Engineer: The target is a bacterial ferritin-like domain-containing protein, possibly just one domain of it.

Its sequence: MKTLEDLFEHQIKDLYSAEDQLVKALPKMAQKAKTEKLKNAIEKHLEQTKEHRNRIEKICDELDIKPQGEKCLAMKGLLEEAEHFMKDDMDDDVLDAGIIAEAQRIEHYEISAYGTATRFAKELGHGDIASTLHSTLTEEYEADESLTEIAESRVNEKAKSNAD

The starting minibinder, 80 residues long: GPETREEREMREFLEAMLEQLRKARAEGDPDFARDLVYKSLREVAGYLRNGGDSEAVRNLTAEILTTYADFLAIQAAAAQ

A model of the two together, with the target as the first chain:
Amino acid sequence: MKTLEDLFEHQIKDLYSAEDQLVKALPKMAQKAKTEKLKNAIEKHLEQTKEHRNRIEKICDELDIKPQGEKCLAMKGLLEEAEHFMKDDMDDDVLDAGIIAEAQRIEHYEISAYGTATRFAKELGHGDIASTLHSTLTEEYEADESLTEIAESRVNEKAKSNAD
Amino acid sequence: GPETREEREMREFLEAMLEQLRKARAEGDPDFARDLVYKSLREVAGYLRNGGDSEAVRNLTAEILTTYADFLAIQAAAAQ
């Protein structure tokens, strides 16, 4: 790896691996979620993640590179932690809180990954690719915010219940 | 023995990320520096969790941490 272009191409393949792993993991996370609100949020994000993977395929076509060949070890580790958490017996509220936490850790990784890739694309003069990566970055921020809103609504509902 | 494919790829990745982090520090771009470090640390954590054990990766990780810590100290001094 000798150039910023080499780093960028490696990161694009890493992102493809990350998105492909996430597409395969999100159905189980949705199945495990206990509230319909959280389940629906995860299912919406699954469809977004499929689209994000498709955008990377198009970027690879434009760059004349194969999307396969790299394994994102960061995403593998995040998903293994989430899977380990979800196999224990626990109260529904605890399970949903933990799923939100694991999903947000995944989103924070995606935000940093797309943030760096967007900056690399801009520096390399890949303006259209940078715009595509930035669109995905924005959607990852929105997904993270949606999870925060669900977490905060659960806290508010508990506070009202305890007041009674 | 010889460096594995996984060791070489992680080493080369961290070398490139460290170069970018030094550039972000020189340009005074804290948001970019933060993203570079976060991405790098998550990749290293994944590497270690999967049985990675490379002196080169350990040394590069320490250099990234030191470079970022120095950047944070400069920023803290500039802020007050």

Where do they meet?

Analyst: The binder's first two helices lie against a mostly helical surface that mixes hydrophobic, polar and charged side chains. Every structure and outcome here is computed, with nothing measured in an experiment.

Engineer: One candidate changes the binder's glutamine 20 to isoleucine, tyrosine 38 to phenylalanine, arginine 42 to alanine and glutamate 43 to proline. Does that raise, lower or preserve predicted binding?

Analyst: It lowers it sharply, leaving no reliable placement on the target. Proline may disrupt helix 2 where Glu43 hydrogen-bonds to target Tyr109, but no substitution is isolated. The start remains the incumbent.

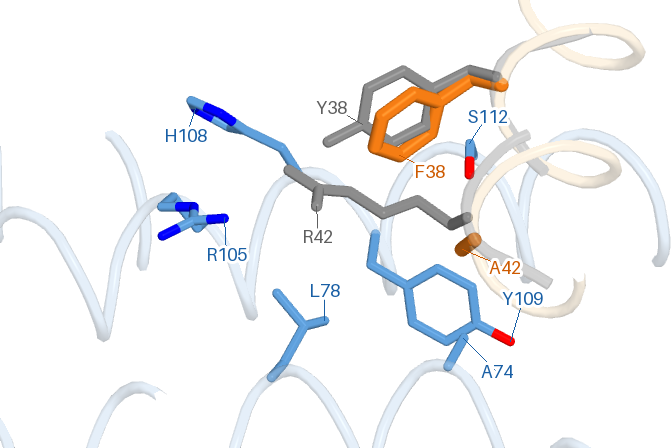
Tyrosine 38 to phenylalanine and arginine 42 to alanine are overlaid on the earlier pose near target His108 and Tyr109, with old side chains gray, new ones orange and target residues blue. Here and below, any dashes link polar atoms that lie close in one sampled model; only those that persist from model to model count as bonds in the text.

Engineer: Is arginine 42 to phenylalanine expected to engage the target more strongly?

Analyst: Yes, far more strongly in the prediction, and it becomes the incumbent. On helix 2, arginine rests against target Tyr109 but puts a positive charge beside target Arg105. Phenylalanine packs against both, probably relieving repulsion while offering a broad hydrophobic face. The gain comes even though binder Tyr38 loses its contact with that tyrosine.

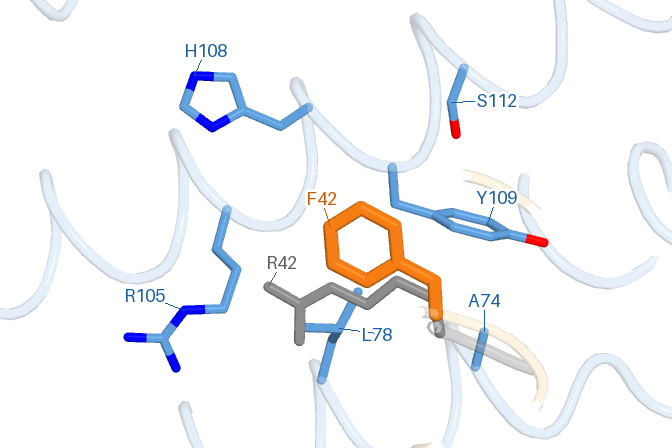
Arginine 42 to phenylalanine is shown beside target Arg105 and Tyr109.

Engineer: How is aspartate 35 to glutamate predicted to rank: better, worse or tied?

Analyst: Worse. The longer side chain on helix 2 trades contact with target Ser112 for Gly115. The charge is unchanged, so poorer fit is the likelier cause.

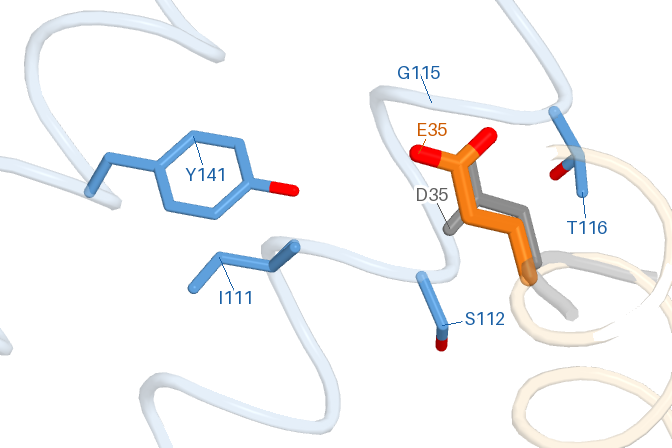
Aspartate 35 to glutamate appears with target Ser112 and Gly115.

Engineer: Take glutamate 9 to tyrosine, phenylalanine 13 to alanine, aspartate 29 to lysine and phenylalanine 42 to leucine. Does predicted binding rise, fall or hold?

Analyst: It falls steeply, and no trustworthy pose emerges. In the incumbent, Phe13 covers target Leu7 and Asp29 pairs with target Arg119. Shrinking both phenylalanines and reversing that charge could each contribute.

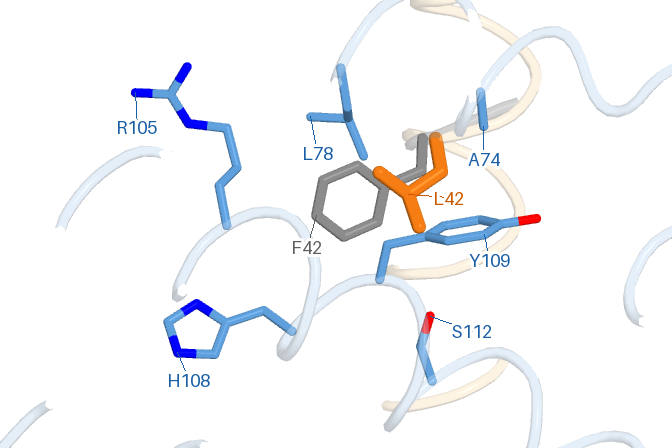
Phenylalanine 42 to leucine is overlaid on the earlier pose near target Arg105 and Tyr109.

Engineer: Would lysine 39 to asparagine strengthen the modelled interaction?

Analyst: Yes, greatly, making this the incumbent. From helix 2, lysine forms a salt bridge with target Asp14 and hydrogen bonds with Gln11 and Tyr109. Asparagine keeps the Gln11 bond, adds one to Thr116 and a backbone hydrogen bond with Ser112, and nestles against Ser112, Ala113 and Thr116. A short amide apparently suits these small residues well enough to outweigh the lost salt bridge. Binder Phe13 also gains contact with target His10.

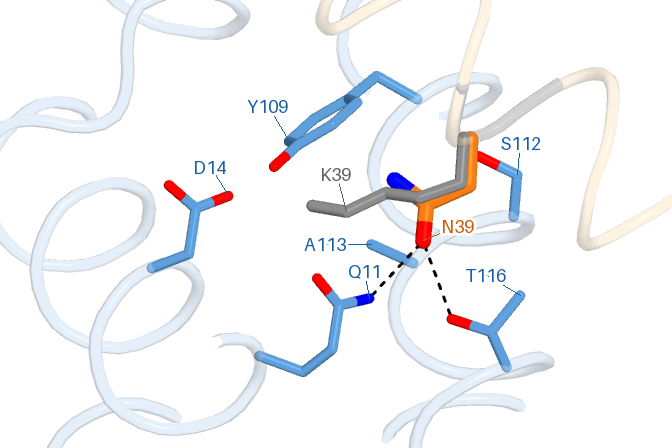
Lysine 39 to asparagine is shown among target Gln11, Asp14, Ser112 and Thr116.

Engineer: Better, worse or a tie for aspartate 31 to glutamine?

Analyst: A predicted tie, so the incumbent stays. This helix 2 aspartate has no stable partner on the target, and glutamine only grazes target Tyr141.

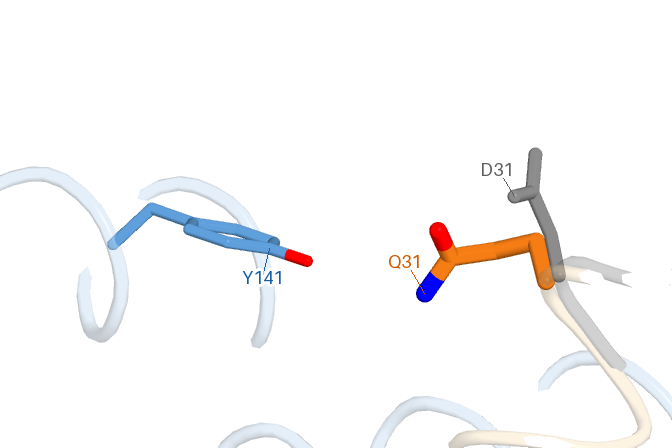
Aspartate 31 to glutamine appears near target Tyr141.

Engineer: What happens to predicted binding with glutamate 12 to phenylalanine, glutamine 20 to isoleucine, aspartate 35 to serine and glycine 46 to leucine?

Analyst: It drops sharply, with the binder's placement uncertain. Phenylalanine cannot make Glu12's hydrogen bond to the backbone of target Met1, and leucine may crowd target Leu73 and Ala74, which Gly46 just brushes. Neither cause is established.

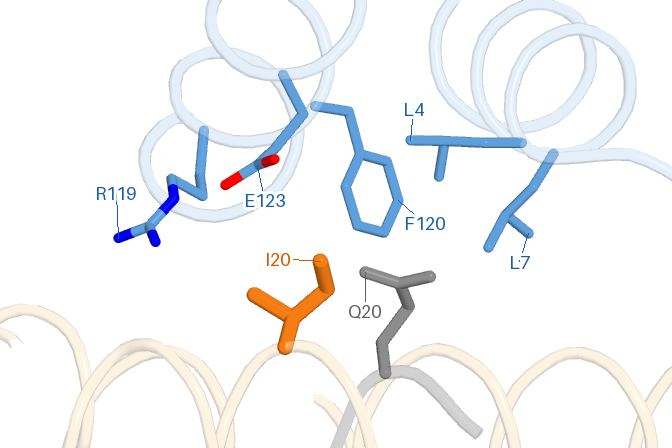
Glutamine 20 to isoleucine is shown near target Leu4, Leu7 and Phe120.

Engineer: Do glutamate 9 to lysine, alanine 16 to leucine, glutamine 20 to methionine and glutamate 43 to asparagine give a stronger predicted grip?

Analyst: No, about the same, and they are not adopted. On helix 1, Lys9 turns repulsion from target Glu70 into a salt bridge, Leu16 adds target Lys2, and Met20 adds target Leu4. However, binder Arg5 loses its own bridge to Glu70, Asn43 lacks the hydrogen bond to target Tyr109, and Asn39 loses packing against target Thr116. Gains and losses may cancel.

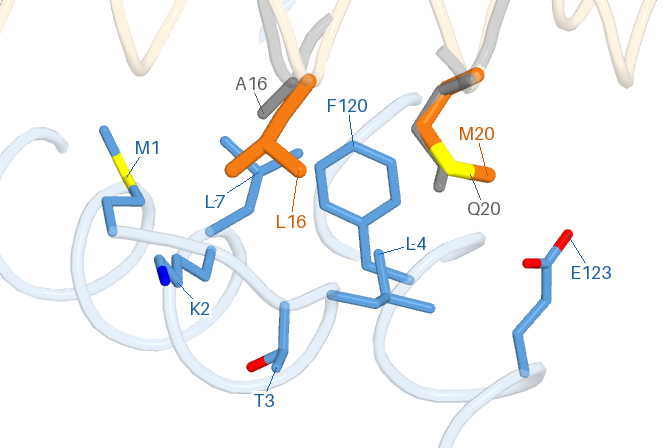
Alanine 16 to leucine and glutamine 20 to methionine appear with target Lys2, Leu4, Leu7 and Phe120.

Engineer: How does phenylalanine 42 to isoleucine rank?

Analyst: Worse, by prediction. The ring spans target Leu78, His108 and Tyr109, whereas isoleucine reaches Ala74 and Tyr109. Binder Asn39 also loses contacts with target Ser112 and Thr116, suggesting that the ring helps seat helix 2.

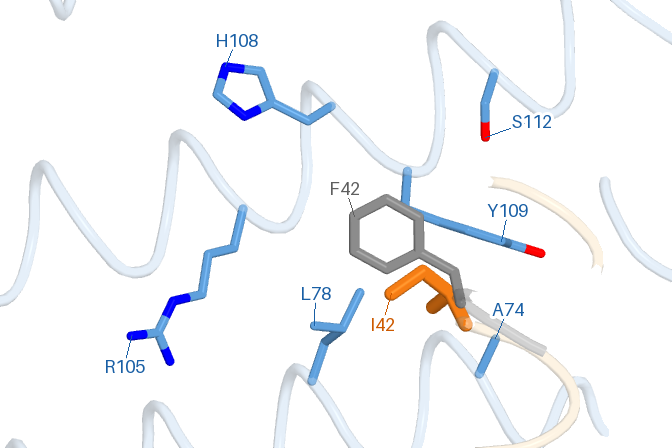
Phenylalanine 42 to isoleucine is shown among target Ala74, Leu78, His108 and Tyr109.

Engineer: Does aspartate 29 to glutamate raise, lower or preserve computed binding?

Analyst: It preserves it. Either acid in this binder loop forms a salt bridge with target Arg119, so charge seems to matter more than length. Aspartate stays.

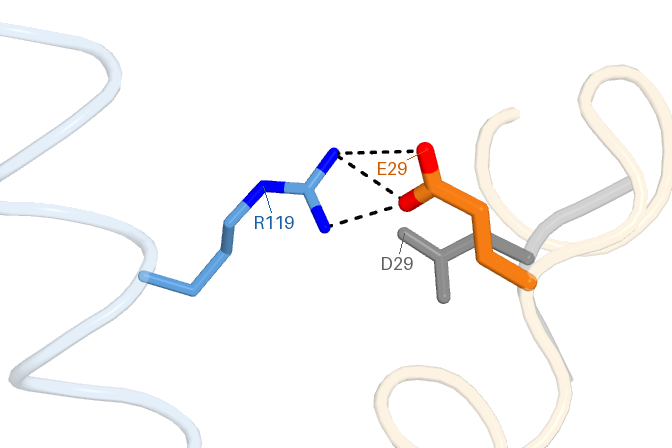
Aspartate 29 to glutamate appears beside target Arg119.

Engineer: Will glutamate 43 to glutamine tighten the modelled binding?

Analyst: No, it is about as tight, so glutamate stays. Glutamine replaces a like-charge encounter with target Asp14 by a hydrogen bond and keeps the bond to target Tyr109. That looks helpful, but binder Asn39 loses packing against target Thr116, perhaps offsetting it.

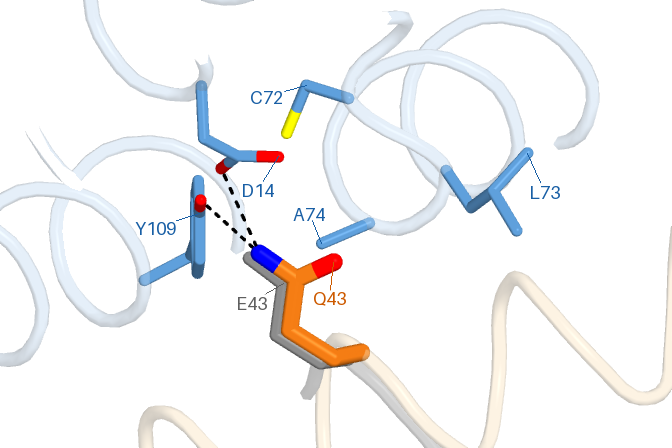
Glutamate 43 to glutamine is shown with target Asp14, Ala74 and Tyr109.

Engineer: What is the verdict on arginine 5 to tryptophan, glutamate 9 to arginine, methionine 17 to valine and tyrosine 38 to glutamine?

Analyst: Far worse in the prediction. Arg9 takes over the salt bridge to target Glu70 from position 5, and position 38 still only skims the surface. Valine loses methionine's packing from helix 1 against target Leu7 and Phe120, while binder Leu36 and Asn39 lose hold of target Thr116. Lost packing is a plausible cause, though no single substitution can be blamed.

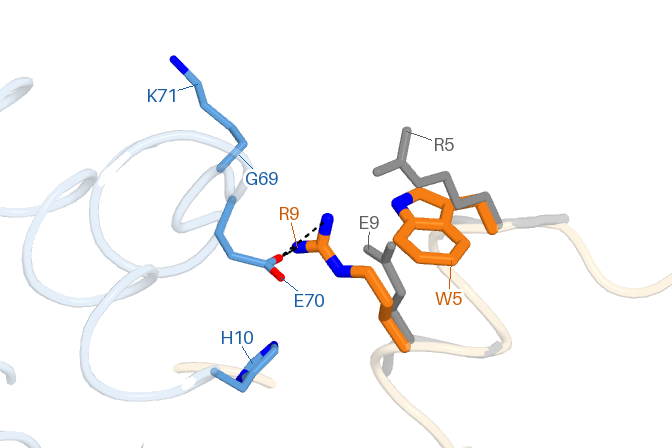
Glutamate 9 to arginine and arginine 5 to tryptophan appear near target Glu70.

Engineer: Consider glutamate 9 to arginine, methionine 17 to threonine, aspartate 35 to tyrosine and arginine 49 to leucine. Which way does predicted binding go?

Analyst: Far down. Thr17 no longer reaches target Leu7 and Phe120, and Leu49 on helix 2 gives up the salt bridge to target Glu81. Arg9 pairs with target Glu70 and Tyr35 hydrogen-bonds to target Tyr141, but these additions apparently cannot compensate.

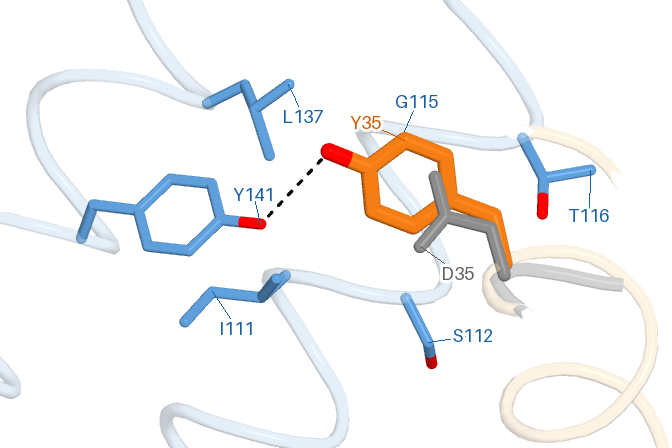
Aspartate 35 to tyrosine is shown with target Gly115, Thr116 and Tyr141.

Engineer: Is stronger engagement expected from asparagine 50 to glutamine?

Analyst: No, the predicted strength is similar, and asparagine stays. Both amides lie against target Leu73 from helix 2. Glutamine drops the hydrogen bond to target Lys76, which suggests that bond contributes little.

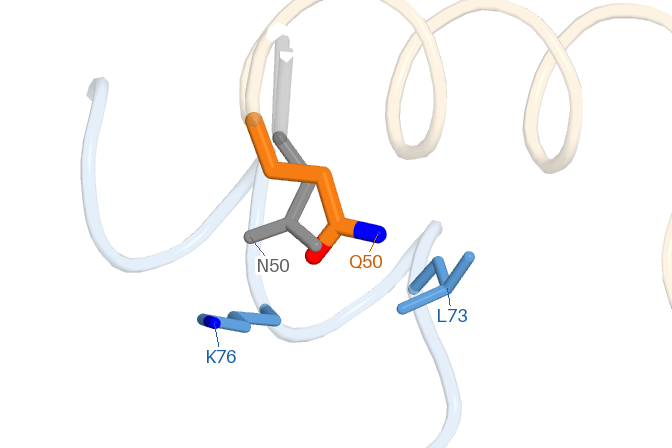
Asparagine 50 to glutamine appears beside target Leu73 and Lys76.

Engineer: Better, worse or tied for aspartate 29 to serine, phenylalanine 32 to glycine, asparagine 39 to aspartate and glutamate 43 to methionine?

Analyst: Much worse as computed, without a dependable pose. The candidate removes the acid that pairs with target Arg119 and the ring resting on target Arg119 and Phe120. Glycine may also loosen helix 2, and aspartate lacks asparagine's side-chain hydrogen-bond donor. Their separate effects are unknown.

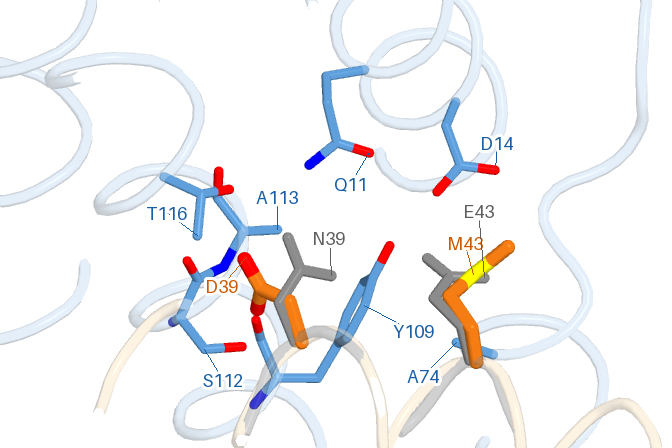
Asparagine 39 to aspartate and glutamate 43 to methionine are overlaid on the earlier pose near target Gln11, Asp14 and Tyr109.

Engineer: Do alanine 16 to leucine, tyrosine 38 to methionine, leucine 48 to valine and isoleucine 74 to glutamate raise, lower or preserve predicted binding?

Analyst: They raise it, and all four enter the incumbent. Leu16 keeps alanine's contacts with target Met1 and Leu7 and extends to Lys2 and Thr3. Met38, like tyrosine, only brushes target Ser112, while binder positions 48 on helix 2 and 74 on helix 3 make no lasting target contact. Leucine's wider coverage may help, but the credit belongs to the group, especially as the earlier candidate containing it only ties.

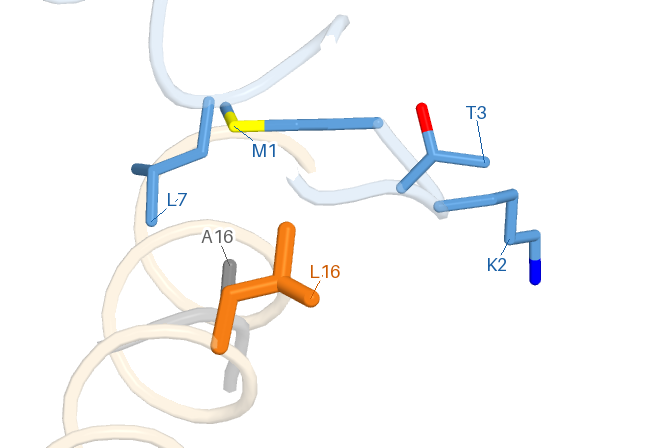
Alanine 16 to leucine is shown against target Met1, Lys2, Thr3 and Leu7.

Engineer: Does aspartate 35 to isoleucine make the modelled binder hold more strongly?

Analyst: No, about as strongly, so aspartate stays. Isoleucine keeps contact with target Ser112 and Gly115 and adds Thr116, and binder Glu12, Phe32 and Met38 gain packing. Binder Asn39 loses its backbone hydrogen bond with Ser112, possibly balancing those gains.

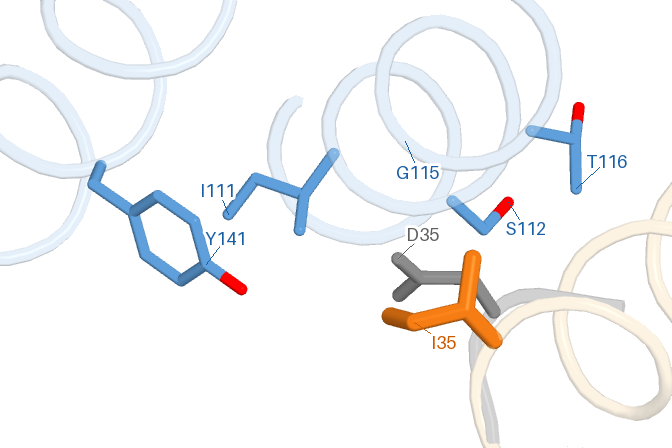
Aspartate 35 to isoleucine appears with target Ser112, Gly115 and Thr116.

Engineer: Where does leucine 16 to threonine rank?

Analyst: It is predicted to be worse. The smaller, polar threonine keeps only target Leu7, losing Met1, Lys2 and Thr3, and binder Phe42 loses contact with target Arg105. Leucine's hydrophobic reach appears useful here.

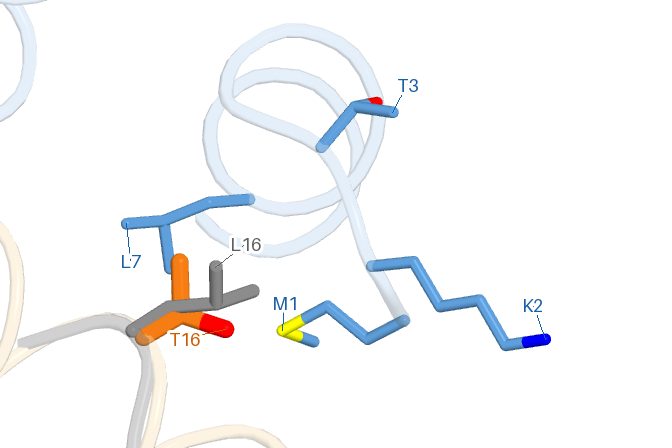
Leucine 16 to threonine is shown near target Met1, Lys2, Thr3 and Leu7.

Engineer: Which design is best overall?

Analyst: The incumbent carrying Leu16, Met38, Asn39, Phe42, Val48 and Glu74. Its predicted binding is far better than the start's, and its interface is modelled with confidence.

Its sequence: GPETREEREMREFLELMLEQLRKARAEGDPDFARDLVMNSLFEVAGYVRNGGDSEAVRNLTAEILTTYADFLAEQAAAAQ

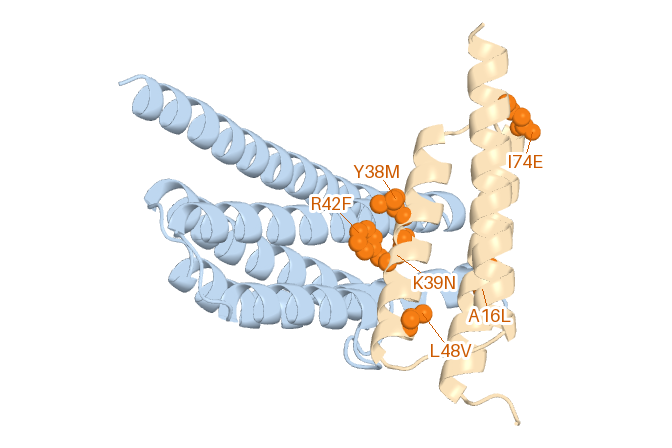
The whole final complex shows the target in pale blue, the binder in pale orange and side chains that differ from the start as orange spheres.

Engineer: What does this target want from a binder?

Analyst: The predictions most clearly favor two features on helix 2: an aromatic ring at 42, against target Leu78, Arg105, His108 and Tyr109, and a short neutral amide at 39, bonding to target Gln11, Ser112 and Thr116. On helix 1, they favor leucine at 16 to cover the target's N-terminus.

With less direct support, they favor large hydrophobic residues at binder positions 13, 17, 32 and 36 around target Leu7 and Phe120, an acid at 29 for target Arg119, and arginine at 49 for target Glu81. Binder positions 31, 43 and 50 tolerate glutamine, and 35 tolerates isoleucine.

They disfavor arginine or isoleucine at 42, lysine at 39, glutamate at 35 and threonine at 16, as well as combinations that shrink Met17 or put proline or glycine into helix 2. An added contact is best weighed against what the rest of the interface loses.